Engineer: The target is an ABM domain-containing protein from Actinomycetes: MVMSMHWAEATPEQYDTVRDAVRWEEIPAAGGQMHVAWFDAQGLHVTDVWESQQAFETFFAERLAPAIQKAGITGAPDTSFHPLHRRHIAPDVSGAA

The starting nanobody, numbered sequentially, is: QVQLVESGGGMVQPGGSLRLSCAASGFTFENYVMSWVRRAPGKGPEWVSTIFGGSSLTYYADSVKGRFTISRDNAKNTLYLQMNSLKPEDTALYYCARGIPFNVTSRGSAHWGQGTQVTVSS

Folding the sequences together gives this model.
């Protein structure tokens, strides 16, 4: 499953606060496969790959949503899920950048 | 073009029930997380409930938990809110929204409809 999220109000500092609180790089989410995040004039954009939508929903309910609320981040991220057609990762790419 | 059209609001007495509907068009409804948000007179938006595309995961604000039930019919591109045991404090304009409102102060990235009025008074 490919998850797309857009969050107009989120800032890089708020993203980093949630990342530090959840520690998903040190404590991987079950079923999480890929995470890409970037910012532009329209705010935060996220593209994830998950084994299933349910795997994301579990991570979201247990770890992500509480951290977002505690950080005081406002807004309403537009969130959608799509079937994965194909995933490819270059052989030498691993870990966080 | 994304369109969300709410209906089913009205006036009811305390303890009454209403069922709100939201007709969605312009996007593949089943792929999107959907929510209800309400705005009481003189107040800012308040998140009410959220449902994920598979209709298996639902969330509720504490103020409505046990009284309200969010559901969706992906075949009909329709979102629902069943409201039971209504109280005067549930009086608000209810909006259908695409997205997951957190600490709502504005629409943010979510697409909202025009709203349907719910009035609970004796």
């Amino acid at each position: 499953m490919v998850m797309s999220m857009h969050w107009a109000e989120a800032t890089p500092e708020q993203y980093d606060t949630v990342r530090d609180a959840v520690r998903w790089e040190e404590i991987p989410a079950a079923g999480g496969q890929m995470h890409v995040a970037w910012f532009d004039a329209q705010g935060l954009h996220v593209t994830d790959v998950w084994e299933s939508q349910q795997a994301f929903e579990t991570f979201f309910a247990e770890r992500l949503a509480p951290a977002i609320q505690k950080a005081g981040i406002t807004g309403a991220p537009d969130t959608s899920f799509h079937p994965l057609h194909r995933r490819h990762i270059a052989p030498d790419v691993s870990g966080a950048a | 073009q994304v369109q969300l059209v709410e209906s089913g609001g009205g006036m009811v007495q305390p303890g009454g029930s209403l069922r709100l509907s939201c007709a969605a068009s312009g996007f593949t409804f089943e792929n999107y997380v959907m929510s209800w948000v309400r705005r009481a007179p003189g107040k800012g938006p308040e998140w009410v409930s959220t449902i994920f595309g598979g209709s298996s995961l639902t969330y509720y604000a504490d103020s409505v938990k046990g009284r309200f039930t969010i559901s969706r019919d992906n075949a009909k591109n329709t979102l629902y809110l069943q409201m039971n045991s209504l109280k005067p404090e549930d009086t608000a304009l209810y909006y259908c929204a695409r997205g997951i409102p957190f600490n709502v102060t504005s629409r943010g990235s979510a697409h909202w409809g025009q709203g349907t009025q719910v009035t609970v008074s004796s």

Analyst: Every structure here, and every gain or loss in binding, is a computational estimate rather than a measurement.

Engineer: The first mutant has Pro101Ala and Ser109Phe in the binder's CDR3. Pro101 rests on target Ala76, and Ser109 hydrogen-bonds to the backbone of target Ala8. What happens?

Analyst: It is predicted to bind better and becomes the incumbent, the design that further mutations build on. Ala101 only grazes Ala76, while Phe109 now covers it. Binder Ile100 also reaches target Thr79, and binder Arg107 forms a salt bridge with target Glu9. Burying Ala76 under a ring may help, though neither mutation is tested alone.

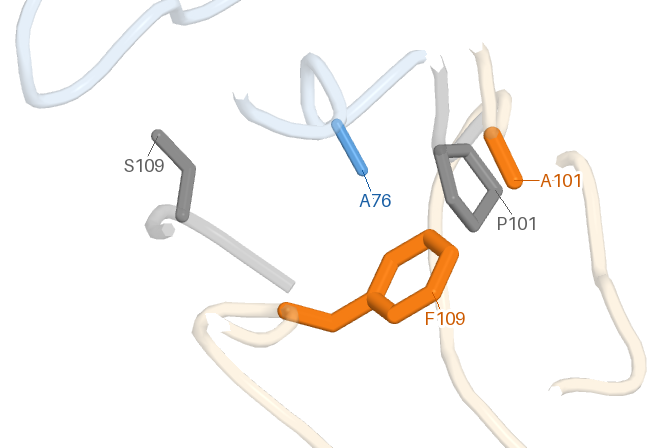
Ser109Phe and Pro101Ala by target Ala76, with the old binder laid onto the new pose, old side chains gray, new ones orange and target residues blue. These views use one predicted model apiece and draw its polar contacts as dashes; the description keeps to bonds found in a majority of the models.

Engineer: What about Val33Leu with Thr105Val? In CDR1, Val33 lies against target Thr79 and pairs with its backbone, while Thr105 in CDR3 touches target Thr74.

Analyst: That mutant ranks far lower and has no reliable pose. Leucine might crowd the paired backbones, but losing the threonine hydroxyl could also matter.

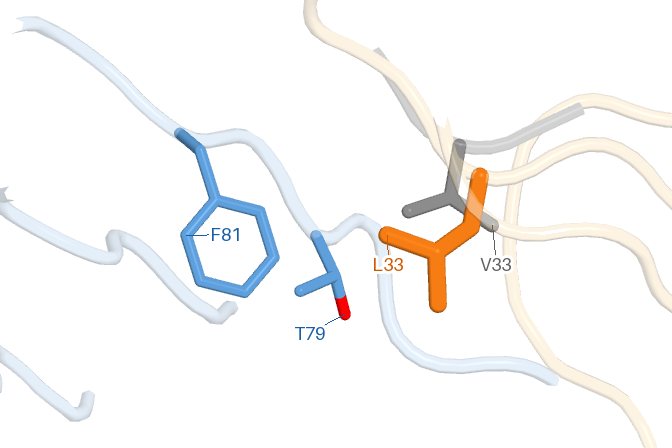
Val33Leu beside target Thr79 and Phe81.

Engineer: And Tyr32Gln? This CDR1 tyrosine leans on Ser80 in a target strand.

Analyst: Predicted binding is greatly reduced, and the binder's placement becomes uncertain. A flexible amide probably cannot replace the broad ring, whether against the strand or in supporting CDR1.

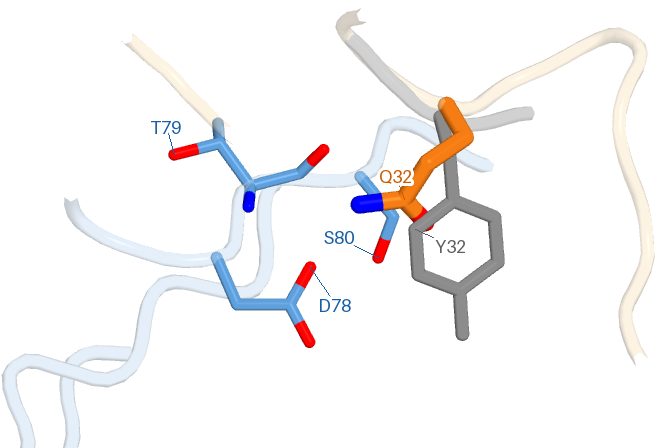
Tyr32Gln laid onto the earlier pose, with target Asp78, Thr79 and Ser80.

Engineer: Ser56Asp changes a CDR2 residue with no steady hold on the target. Does it matter?

Analyst: It is predicted to impair binding. The aspartate finds no lasting partner either, so the contacts do not explain the loss.

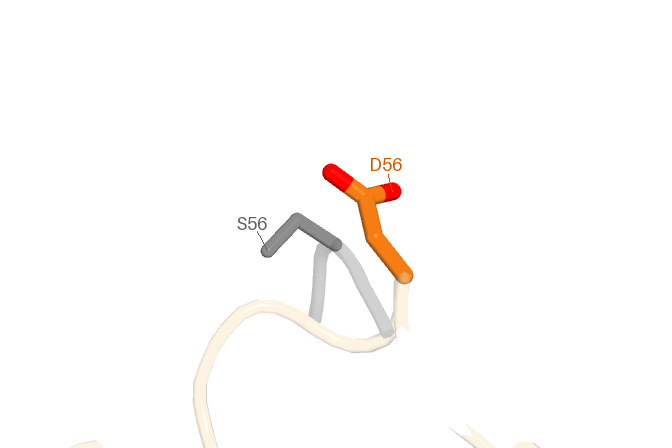
Ser56Asp, with no target residue close enough to draw.

Engineer: How does Asn103Tyr fare? The CDR3 asparagine sits against Thr74 in a target loop.

Analyst: This mutant is predicted to bind worse. Tyrosine still meets Thr74, so the cause is unclear, though its bulk may suit the loop poorly.

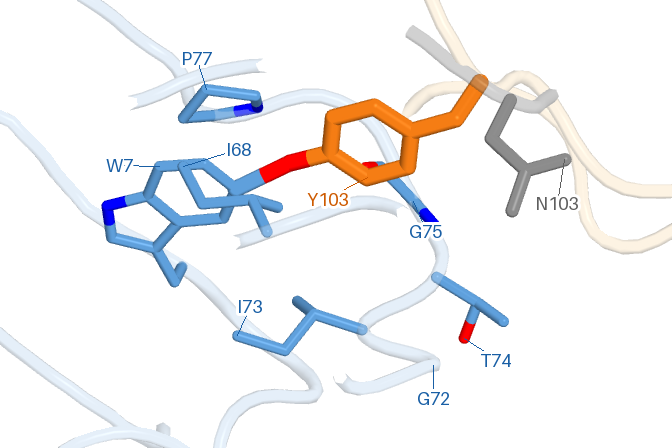
Asn103Tyr near target Ile73, Thr74 and Gly75.

Engineer: Take Val33Thr, at the valine that pairs with and rests on target Thr79.

Analyst: It is predicted to diminish binding sharply, and no dependable pose emerges. Threonine has nearly valine's shape but swaps a methyl for a hydroxyl, which suggests that this spot needs a nonpolar surface.

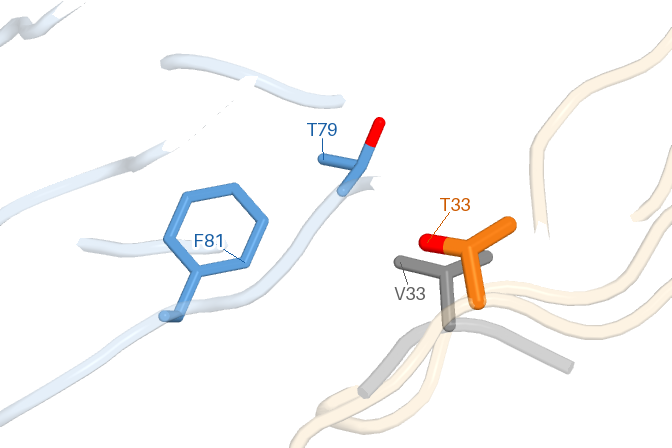
Val33Thr with target Thr79 and Phe81.

Engineer: Next come Asn31Pro and Gly99Tyr. Asn31 pairs with the backbone of target Phe81, and both touches and hydrogen-bonds to target His82. Gly99 skims target Pro77 and Asp78.

Analyst: Together they rank much lower, with no trustworthy placement. Proline lacks both a backbone NH and asparagine's polar side chain, while tyrosine may need room that glycine does not. Either could disturb the fit along the target strand.

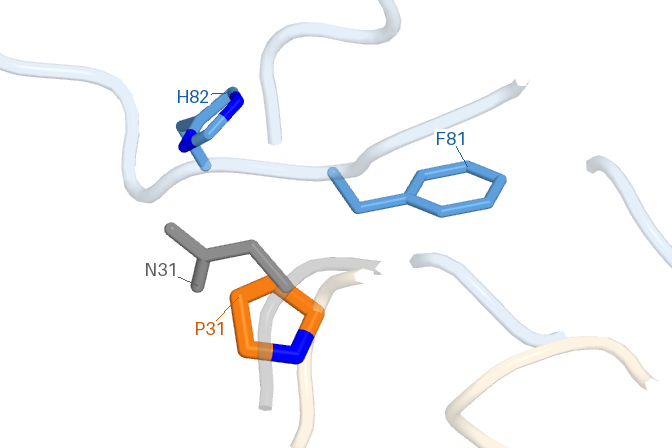
Asn31Pro next to target Phe81 and His82.

Engineer: What does Phe52Val do? This CDR2 ring lies against the target's helical Phe56 and Glu57 and its strand residue Phe81.

Analyst: The mutant is predicted to bind far worse, and its pose is unresolved. Valine is hydrophobic, but probably too short to bridge helix and strand.

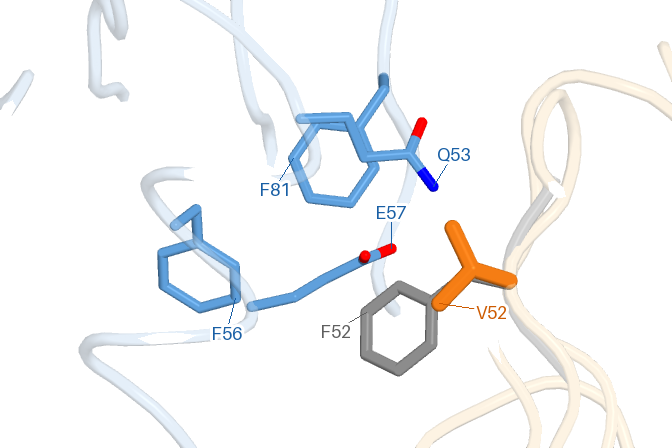
Phe52Val laid onto the earlier pose, among target Gln53, Phe56, Glu57 and Phe81.

Engineer: Suppose that same ring changes by Phe52Tyr, along with Ala101Val at the alanine grazing target Ala76.

Analyst: Predicted binding is reduced. Tyr52 keeps target Glu57 and Phe81 but trades Phe56 for Gln53, and Val101 presses on Ala76. Binder Val33, Leu57 and Tyr59 gain contacts with target Phe81, Gln54 and Glu57, respectively. The hydroxyl may draw the ring away from an aromatic partner, though the valine could share the blame.

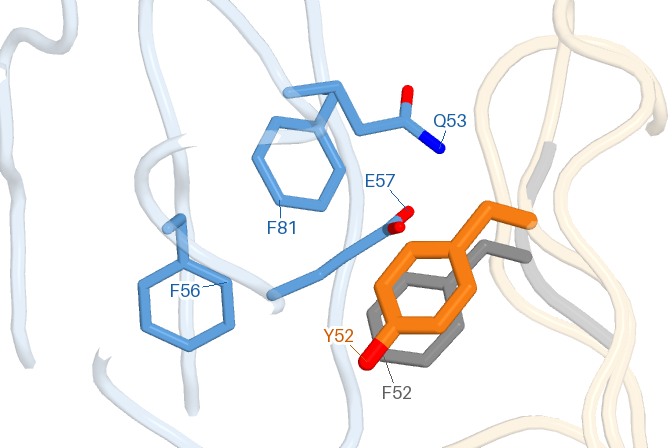
Phe52Tyr among target Gln53, Phe56, Glu57 and Phe81.

Engineer: How about Gly99Met with Ile100Val? Gly99 brushes target Pro77 and Asp78. Ile100 nestles against target Phe60, Pro77 and Thr79 and pairs with the Pro77 backbone.

Analyst: They are predicted to impair binding severely, leaving the contacts uncertain. Methionine may crowd the strand, or valine may underfill the hydrophobic patch.

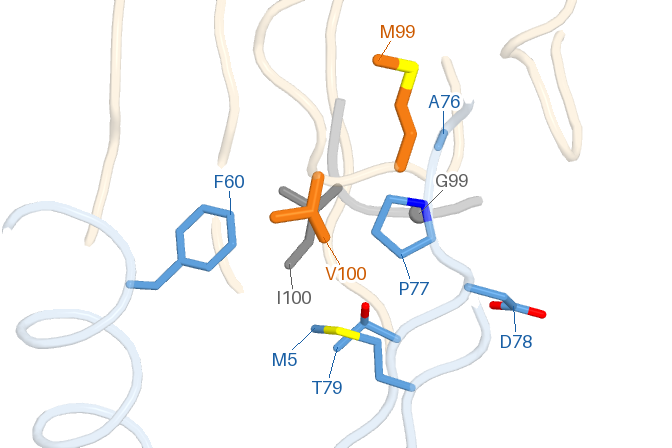
Ile100Val and Gly99Met near target Phe60, Pro77, Asp78 and Thr79.

Engineer: And Tyr32Thr with Asn103Val, where the old residues touch target Ser80 and Thr74, respectively?

Analyst: This pair ranks far lower and yields no convincing complex. Losing the ring is a plausible cause, given Tyr32Gln, but valine also removes a polar group beside the target loop.

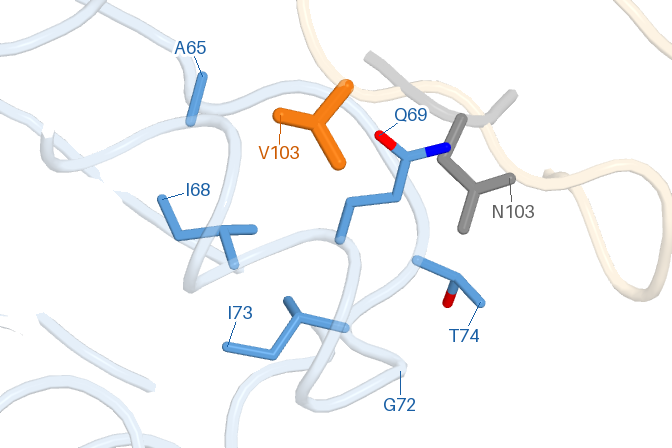
Asn103Val near target Gln69, Ile73 and Thr74.

Engineer: Consider Gly53Gln, Leu57Lys and Gly99Arg. Binder Gly53 lightly meets target Gln53, binder Leu57 rests on target Glu57, and binder Gly99 skims target Pro77 and Asp78.

Analyst: Predicted binding is much reduced, and the binder cannot be placed reliably. Lysine and arginine might seem to complement the nearby acids, but charge pairing needs room, which either glycine site may lack.

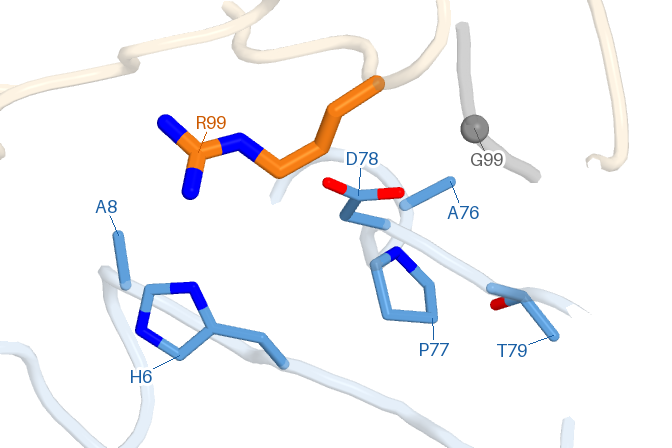
Gly99Arg by target Ala76, Pro77, Asp78 and Thr79.

Engineer: What follows from Thr105Gly and Phe109Leu? Thr105 lies on target Thr74, and Phe109 on target Ala76.

Analyst: They are predicted to boost binding, and both enter the incumbent. Gly105 only brushes target Glu9, Thr74 and Gly75, and Leu109 scarcely reaches Ala76. Binder Arg107 loses its salt bridge, but binder Asn103, Ser106 and Arg107 gain hydrogen bonds to target Gly75, Glu9 and Ala8, respectively. Glycine's flexibility may let CDR3 settle differently, although its share is not isolated.

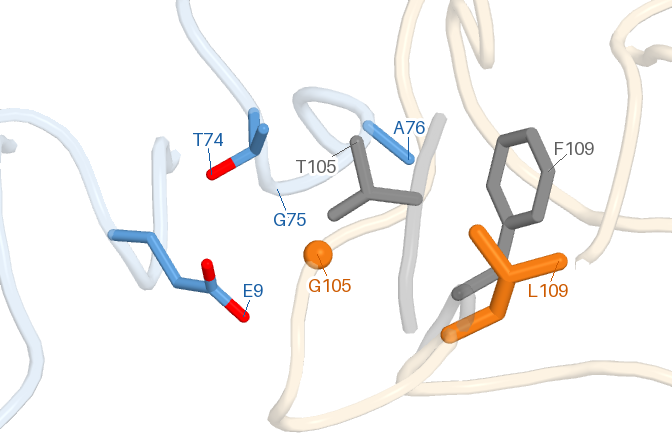
Thr105Gly and Phe109Leu by target Glu9, Thr74, Gly75 and Ala76, with the old binder laid onto the new pose.

Engineer: Now take Tyr32His and Leu109Trp. Tyr32 leans on target Ser80, while Leu109 just grazes target Ala76.

Analyst: The mutant is predicted to bind much worse. His32 keeps Ser80 and hydrogen-bonds to target Asp78, Trp109 covers Ala76, and binder Phe102 gains target Trp7 and Ile68. However, binder Ser106 and Arg107 lose their hydrogen bonds to the target's Ala8 and Glu9 stretch. That loss, or the missing tyrosine, may outweigh the new contacts.

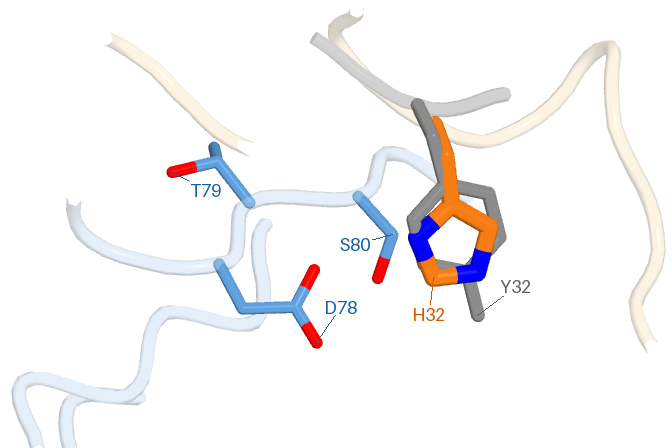
Tyr32His alongside target Asp78, Thr79 and Ser80.

Engineer: What of Tyr32Asn with Gly99Lys? The tyrosine rests on target Ser80, and the glycine skims target Pro77 through Thr79.

Analyst: They are predicted to diminish binding greatly, with no clear pose. Both earlier suspects are present, a lost ring at 32 and added bulk at 99.

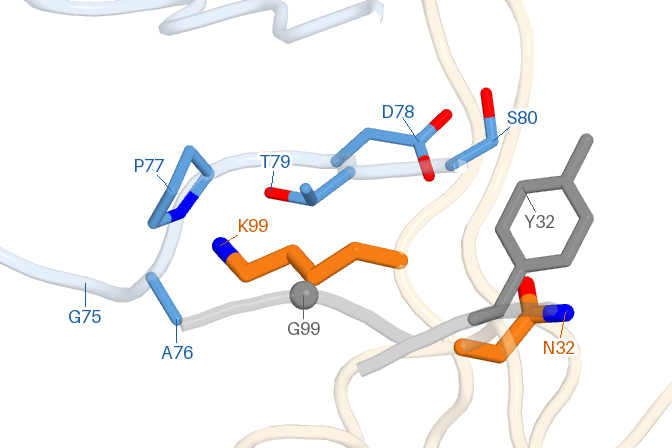
Tyr32Asn and Gly99Lys along target Gly75 through Ser80.

Engineer: Another mutant combines Ile100Met, Phe102Ile and Leu109Phe. On the target, Ile100 touches Phe60, Pro77 and Thr79, Phe102 meets helical Phe60, Ala65 and Gln69, and Leu109 grazes Ala76.

Analyst: Predicted binding is improved, so all three are carried forward. Met100 keeps Phe60, Pro77 and the backbone pairing with Pro77, Ile102 retains Phe60, and Phe109 covers Ala76. Binder Asn103 reaches target Gln69, although the hydrogen bonds recently gained by Asn103, Ser106 and Arg107 disappear. A better hydrophobic fit may compensate, but no single mutation can be credited.

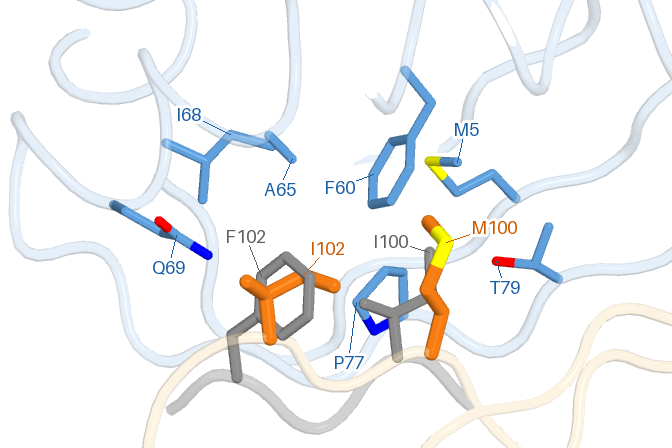
Ile100Met and Phe102Ile among target Phe60, Ala65, Gln69 and Pro77.

Engineer: And Ser56Gly, at the CDR2 serine that still lacks a steady target contact?

Analyst: It ranks higher and becomes the incumbent. Gly56 lightly meets target Gln53 and Glu57, and the backbone of binder Leu57 hydrogen-bonds to that glutamate. Farther away, binder Ile102 leaves target Phe60 and pairs with the backbone of target Gly75. Glycine may allow a turn that fits the helix more closely.

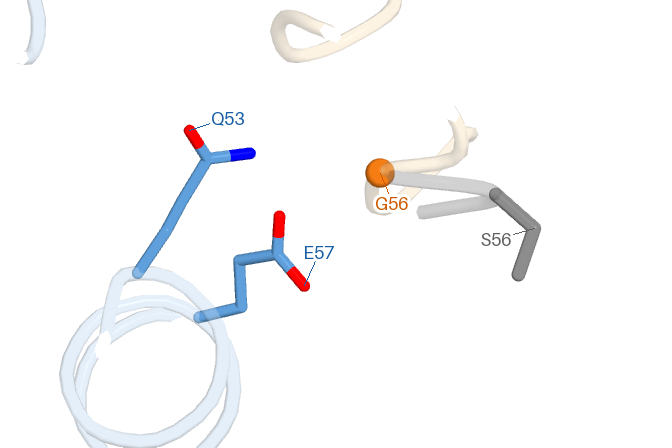
Ser56Gly beside target Gln53 and Glu57.

Engineer: How do Gly56Asp and Ile102Met fare? Gly56 brushes target Gln53 and Glu57. Ile102 sits among target Trp7, Ile68, Gly75 and Pro77, with its backbone bonded to Gln69 and Gly75.

Analyst: They are predicted to impair binding. Asp56 has no stable partner, and Met102 shifts to target Phe60 and Ala65. Binder Leu57, Asn103 and Ser106 lose hydrogen bonds to target Glu57, Ile73 and Gly75, respectively. Repulsion from Glu57 would fit both aspartate mutants, though methionine may contribute here.

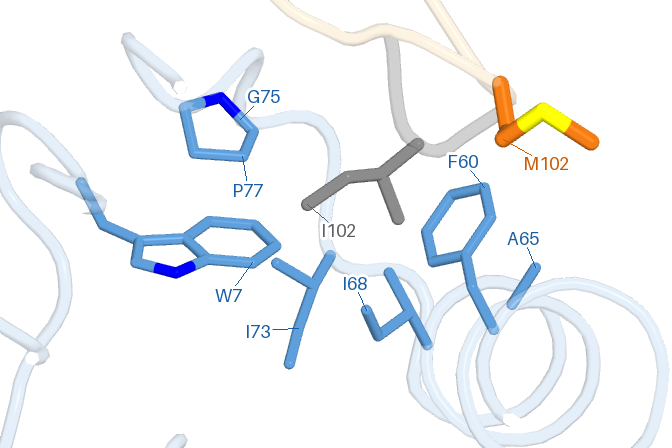
Ile102Met among target Trp7, Phe60, Ala65 and Ile68.

Engineer: What about Tyr32Asp with Gly99Tyr? Tyr32 lies on target Ser80, and Gly99 skims target Ala76 through Asp78.

Analyst: That mutant ranks far lower, without a credible pose. Aspartate removes the ring and may repel Asp78, while tyrosine probably crowds position 99.

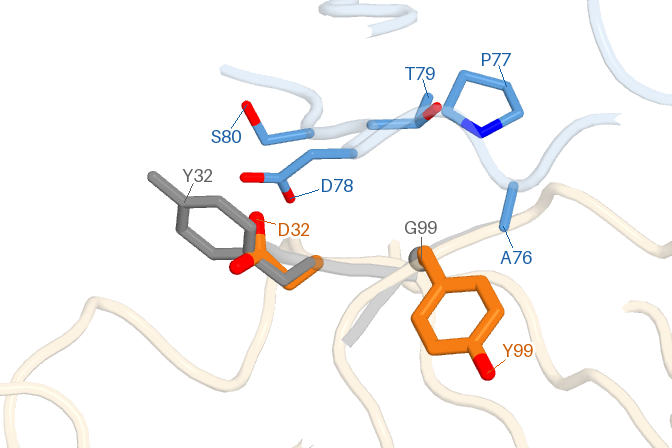
Gly99Tyr and Tyr32Asp laid onto the earlier pose, along target Ala76 through Ser80.

Engineer: Which design is best overall?

Analyst: The incumbent carrying Ser56Gly, Ile100Met, Pro101Ala, Phe102Ile, Thr105Gly and Ser109Phe. It is predicted to bind far better than the start, with a confidently modelled interface: QVQLVESGGGMVQPGGSLRLSCAASGFTFENYVMSWVRRAPGKGPEWVSTIFGGSGLTYYADSVKGRFTISRDNAKNTLYLQMNSLKPEDTALYYCARGMAINVGSRGFAHWGQGTQVTVSS

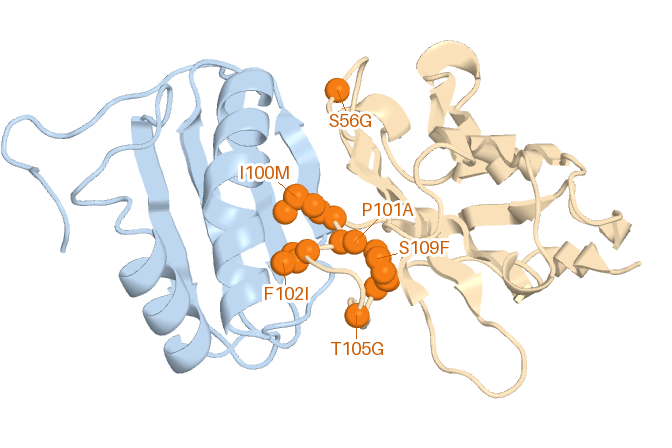
The whole final complex, with the target pale blue, the binder pale orange and side chains that differ from the start as orange spheres.

Engineer: So what does this target want from a binder?

Analyst: The predictions favor backbone pairing from binder positions 31, 33, 100 and 102 to target Phe81, Thr79, Pro77 and Gly75, respectively. Along that stretch, the binder keeps Asn31 for target His82, Tyr32 over Ser80, small nonpolar Val33 on Thr79, and Arg98 in a salt bridge with Asp78.

They also favor hydrophobic side chains around it: binder Phe52 and Met100 against target Phe56 and Phe60, binder Ile102 by target Trp7 and Ile68, and binder Phe109 over target Ala76. Glycine suits binder position 56, and Asn103 supplies a hydrogen bond to the target loop.

On the same predictions, avoid replacing Tyr32, making 33 polar, shrinking 52, or putting aspartate at 56 or tyrosine at 103. Keeping Gly99 also looks prudent, although every larger residue there comes with other mutations.